# Editing a minibinder against a Thiohalocapsa acyl carrier protein

The site on this acyl carrier protein from Thiohalocapsa posed a mixed chemical problem: leucines, aromatic rings and prolines lay among charged, mostly acidic side chains. Covering nonpolar surface generally helps binding, but burying a charge without a partner carries a cost.

Target sequence: MDQEVCVLDSERVRDEVVAALRAVAPEVDVDALDPEVNFRDQLELDSVDYLNFVLGVERAFGVQVPALDFPRLSCLRGCLEYLGGS

Starting 80-residue minibinder: SNKVEEFIRFIEELVKKSKIKADEFFESIVDGLKELPIDREEAERVIDILKELASKASSPKERRLYKFIAMLIERYLEEQ

Here is the predicted structure of the unmutated complex.
């Protein structure tokens, strides 16, 4: 699988982030997801779900997110900036 | 010692809150690490205490939260 070599294409980043989100919130309506609104405000995520989401992002992108950066992955746009801007 | 106990109580209060949003929860932990600087030995004690709290937690949610906070602190120490 070539997902580890995924270029910083915004659409590919978005698809991987959405996949990680579905793993913790399978009921998510991706078409209704507002990229600038906090996931918690749009979905019924508890703190464990959010942590598992970040860990899922790490696995998908082959990265380790610094502890101080965990809160930055709180909405879709934040994820795209964090993962795409590095 | 007092910094360790203070930080543990802060974490226990956060874990017990029923209405805190997930991103506010982890932002509070991160802010606590920045504002209450503990040395490596103190941080290792916090980690051990959190793992013990996880083993004694009355709910699966609390158990997972304590384990995850311990993991965050471990990462923070590795980054120093």

All structures were predicted, and each outcome came from comparing those predictions, with nothing measured. The starting binder, which had no reliable placement on the target, was the first working design. Residues below belong to the binder unless marked as the target's.

## Step 1: E27Q/V30I/L65M

E27Q/V30I/L65M left the prediction essentially unchanged and was not kept. These conservative edits in helices 2 and 4 did not settle where the binder sat.

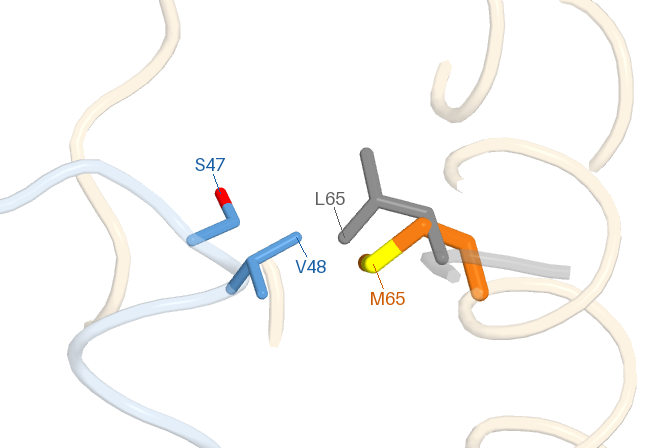
L65M near target S47 and V48, with the old side chain gray, the new one orange and target residues blue. In every panel, a dashed line is a polar contact in that particular model; the text counts only contacts that most of the models share.

## Step 2: K21E/R75S

K21E/R75S was disfavored by the calculation and dropped. It reversed a loop charge and removed a positive charge from helix 4. That may have suited an acidic target poorly, but neither design offered trustworthy contacts.

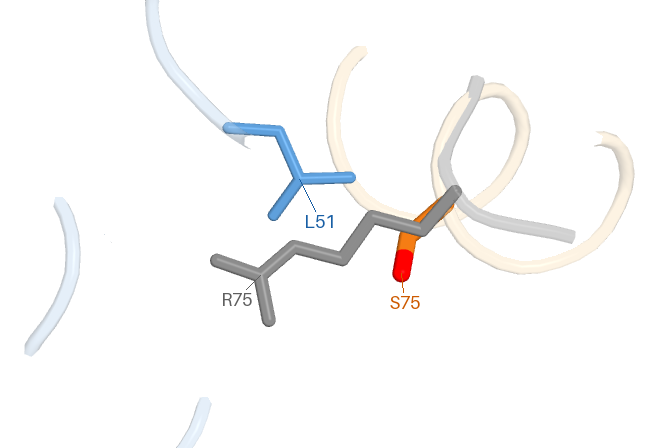
R75S near target L51, with the old binder overlaid on the new pose.

## Step 3: F10W

F10W outperformed the start in silico and became the working design. The binder now had a defined placement, yet W10 in helix 1 made no lasting target contact. The larger ring may have acted through the binder's own packing.

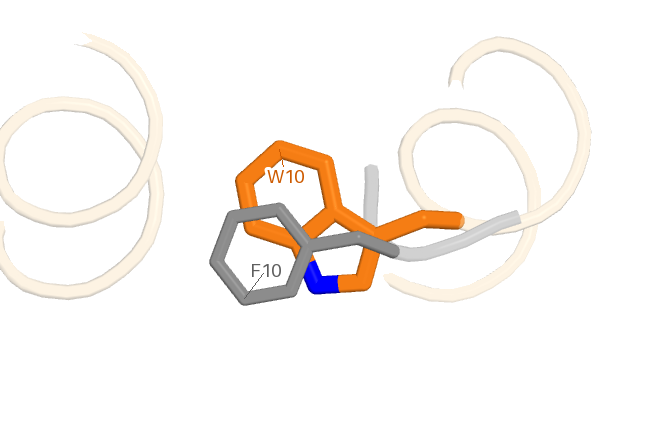
F10W, with no target residue near enough to draw.

## Step 4: E27N/V30S/K61R

E27N/V30S/K61R was predicted to bind more weakly and was set aside. In helix 2, V30 had rested against target P71, whereas S30 only grazed target L68 and P71, and N27 added little. R61 preserved the salt bridge to target D46, while A22 and F26 left target S47. Trading valine for a small polar residue plausibly cost nonpolar contact.

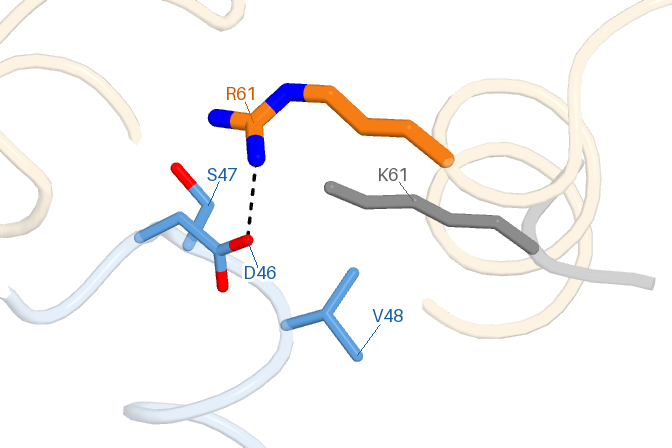
K61R beside target D46, S47 and V48.

## Step 5: R64N/F68L

For R64N/F68L the predicted effect was negative, so the working design stood. In helix 4, R64 had brushed target V48, and F68 had covered target L51 and L55. The variant's placement was uncertain, perhaps because the interface at this stage depended on the large ring.

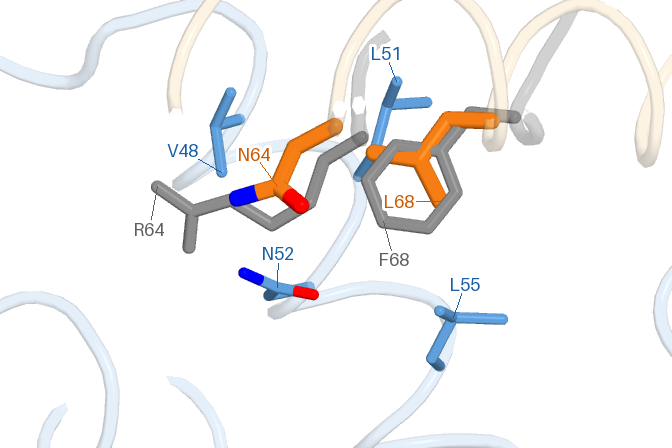
F68L and R64N with target V48, L51, N52 and L55.

## Step 6: L14M/K67I/M71F

L14M/K67I/M71F was predicted to bind much more tightly and was carried forward. In helix 4, K67 had lacked a stable partner, but I67 met target V48. M71 had skimmed target F70, whereas F71 lay against both target L51 and F70. Position 14 stayed out of contact.

The binder also shifted: F26 moved from target S47 and L51 to target P71, A22 left target S47, L33 reached target L68, and R64 met target D46. Better coverage of the nonpolar patch probably explained the gain, although no single edit was isolated.

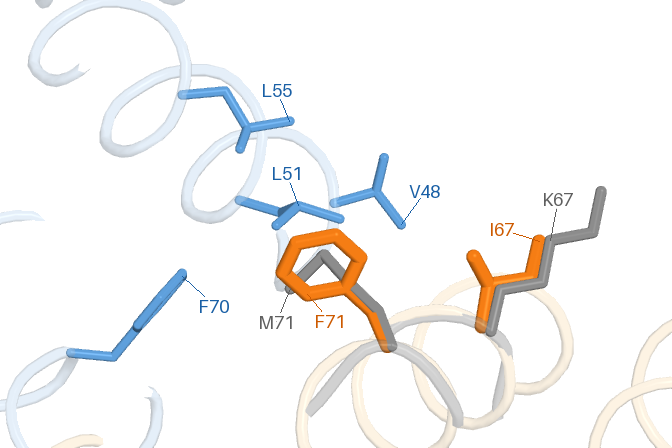
M71F and K67I with target V48, L51, L55 and F70, the old binder overlaid on the new pose.

## Step 7: L33I/L65Y/R75T

The calculation strongly disfavored L33I/L65Y/R75T, and it was discarded. R75 had formed a salt bridge with target E58, hydrogen-bonded to the backbone of target V65 and lain along target Q64 and A67. L33 had contacted target L68, and L65 had just reached target S47. No dependable placement remained. Threonine, short and uncharged, probably could not replace arginine, though the other edits may have contributed.

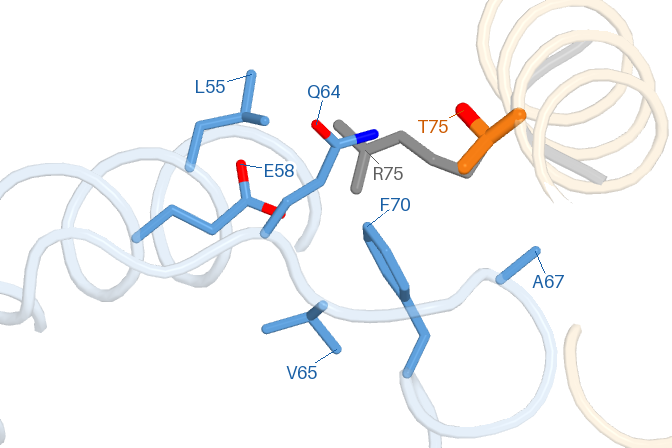
R75T overlaid on the earlier pose, near target E58, Q64, V65 and A67.

## Step 8: D23N/F25Q/Y76W

D23N/F25Q/Y76W underperformed in silico and was not adopted. N23 still touched target N38 but lacked the hydrogen bond made by D23. Q25 lost a faint contact with target R40, while W76 stayed on target L68. Elsewhere, R64 lost its packing against target D46, as did I67 against target V48, so several small losses may have added up.

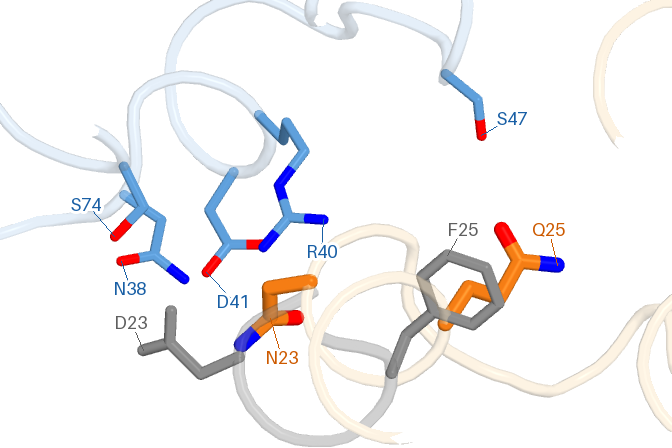
D23N and F25Q near target N38, R40 and D41.

## Step 9: D23E/F26Y/K34E

Far weaker binding was predicted for D23E/F26Y/K34E, which was dropped. In helix 2, D23 had bonded to target N38, F26 had nestled against target Y50 and P71, and K34 had leaned on target L68. The variant could not be placed reliably. A buried hydroxyl or extra negative charge near an acidic target could have been responsible.

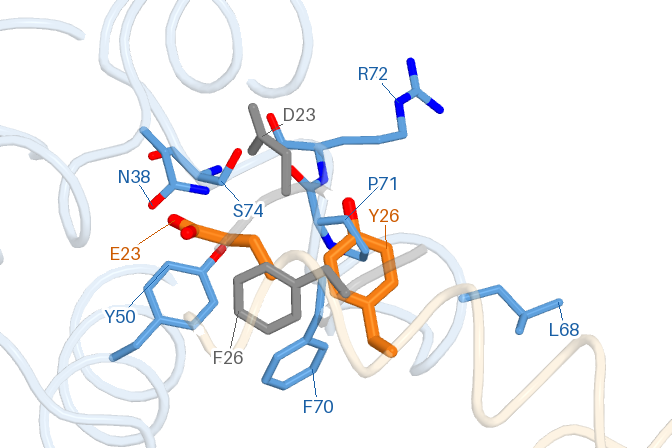
F26Y and D23E overlaid on the earlier pose, near target N38, Y50, F70 and P71.

## Step 10: L33H/F68M/L72R

L33H/F68M/L72R had a large negative predicted effect and was rejected. L33 had touched target L68, F68 had covered target S47 and L51, and L72 had sat on target A67 and F70. The binding arrangement became uncertain, plausibly because histidine and arginine brought polar groups to nonpolar contacts.

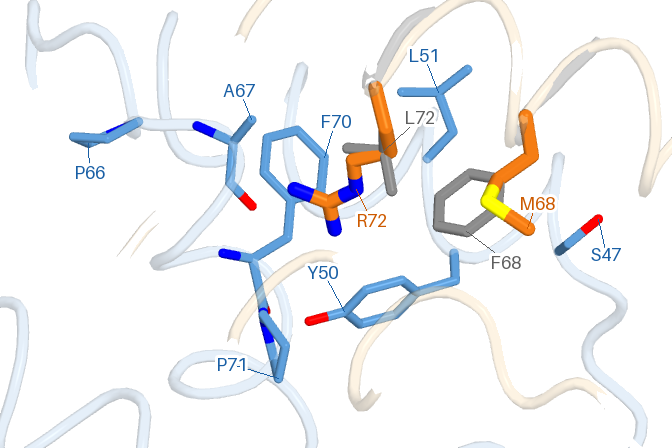
F68M and L72R overlaid on the earlier pose, near target S47, L51, A67 and F70.

## Step 11: E24K/A54I/R64N

E24K/A54I/R64N was favored by the calculation and became the working design. N64 exchanged arginine's salt bridges with target D46 and D49 for a hydrogen bond to target D46, keeping contact with target V48. F26 gained target S74, and F71 gained target L55. Positions 24 and 54 had no persistent target contact before or after. R64N had also appeared in the disfavored step 5, so its companions or the shifted interface probably mattered.

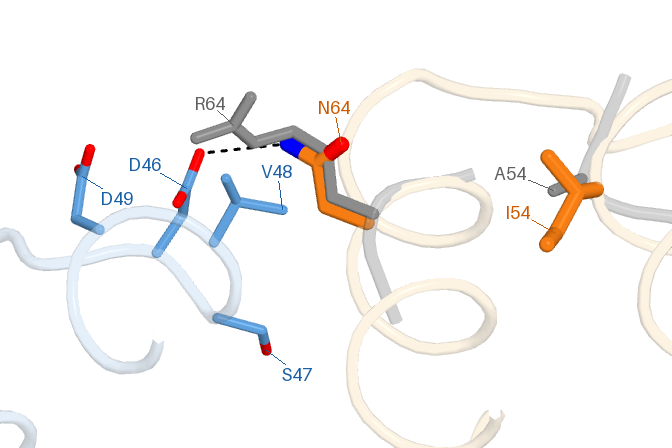
R64N and A54I, shown with target D46, S47, V48 and D49.

## Step 12: F26R/L33F

F26R/L33F underperformed by a wide margin in silico and was not kept. F26 had fitted among target R40, Y50, P71 and S74, with L33 on target L68. The variant had no clear placement. Arginine may have been costly to bury beside target R40, and F33 may have been too bulky.

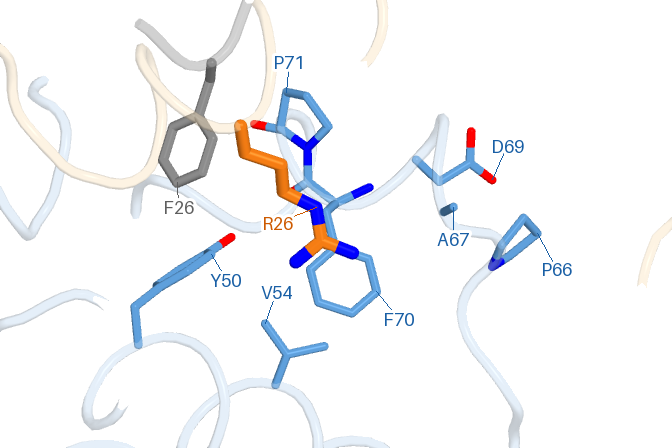
F26R overlaid on the earlier pose, near target Y50, F70 and P71.

## Step 13: F26L/F71R/R75Y

F26L/F71R/R75Y was predicted to bind much more weakly, leaving the working design in place. It removed the F26 ring from beside target Y50, put a charge where F71 had covered target L51, L55 and F70, and took away the R75 salt bridge to target E58. No reliable complex emerged, with the latter two edits the likelier chemical mismatches.

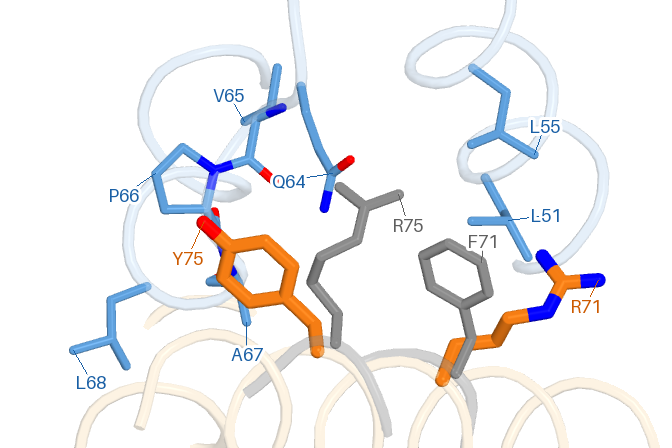
R75Y and F71R overlaid on the earlier pose, near target L51, L55, Q64 and V65.

## Step 14: R9D/F25W

The predicted effect of R9D/F25W was positive, and both edits were kept. Position 9 stayed out of contact, and W25, like F25, only brushed target R40. D23 no longer sat close to the like charge of target D41, but the contacts otherwise left the gain unexplained.

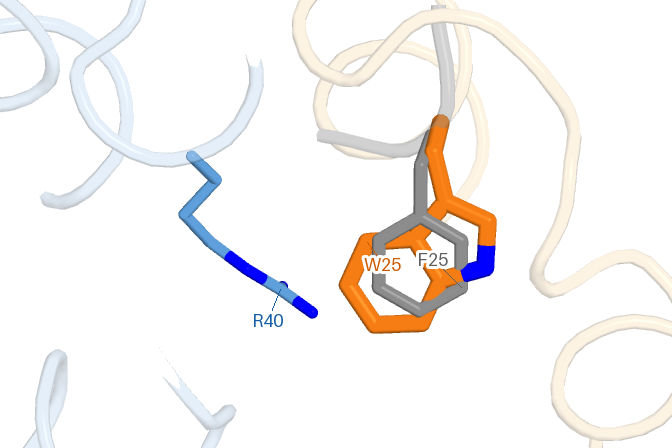
F25W beside target R40.

## Step 15: F26L/F68L/E79D

F26L/F68L/E79D was predicted to bind more tightly and was adopted. L26 retained target Y50 and P71, gave up target R40 and S74, and gained target F70. Binder L68 kept target S47 and L51 but not target Y50 and F70. D79 preserved the contact with target P66 and the hydrogen bond to the backbone of target A67.

Elsewhere, E27 reached target P71 and E78 hydrogen-bonded to target Q64, although A22 left target N38, L33 left target L68, and D23 again approached target D41. The smaller side chains may have let the helices settle differently. Both leucine edits had appeared in disfavored combinations, suggesting that context mattered.

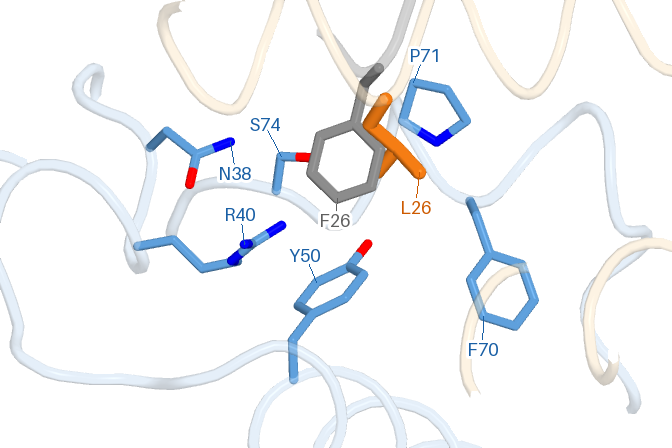
F26L among target R40, Y50, F70, P71 and S74.

## Step 16: E5K/E27L/E74K

E5K/E27L/E74K was about neutral in silico and was not carried forward. L27 touched target P71 as E27 had, and positions 5 and 74 remained without stable partners. New backbone hydrogen bonds from N64 and L65 to target S47 brought no evident net benefit.

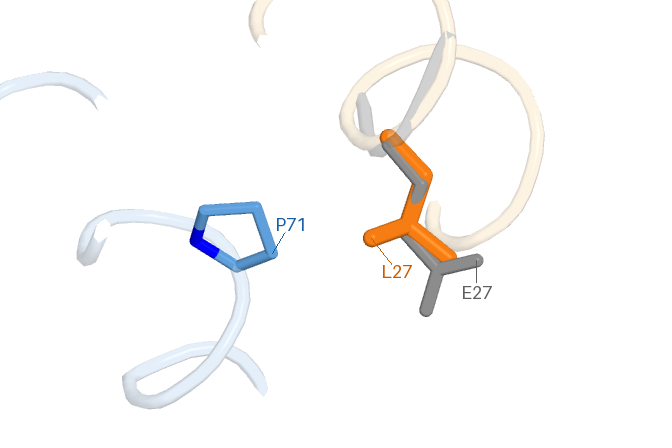
E27L beside target P71.

## The resulting design and the target's preferences

The best design came from step 15 and was predicted to bind far more tightly than the start. It carried R9D/F10W/L14M/E24K/F25W/F26L/A54I/R64N/K67I/F68L/M71F/E79D.

Final sequence: SNKVEEFIDWIEEMVKKSKIKADKWLESIVDGLKELPIDREEAERVIDILKELISKASSPKERNLYILIAFLIERYLEDQ

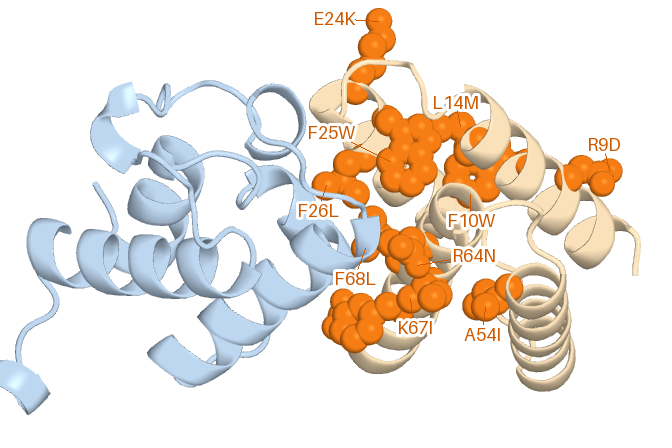
The final complex, with the target pale blue, the binder pale orange and side chains that differ from the start as orange spheres.

The predictions favored a nonpolar face on helix 4, with aliphatic residues at 67, 68 and 72 and phenylalanine at 71 covering target V48, L51, L55, A67 and F70. Helix 2 completed it with leucine or phenylalanine at 26 and valine at 30, around target Y50, L68 and P71.

At the rim, favored designs supplied polar partners: R75 for target E58 and the backbone of target V65, N64 for target D46, D23 for target N38, and acidic residues at 78 and 79 for target Q64 and the backbone of target A67. F10W showed that a position outside the interface could also matter.

The calculation disfavored combinations that put arginine at 26, 71 or 72, put serine at 30, or replaced D23, L33 or R75. Those edits always came in groups, so each individual warning remained an inference.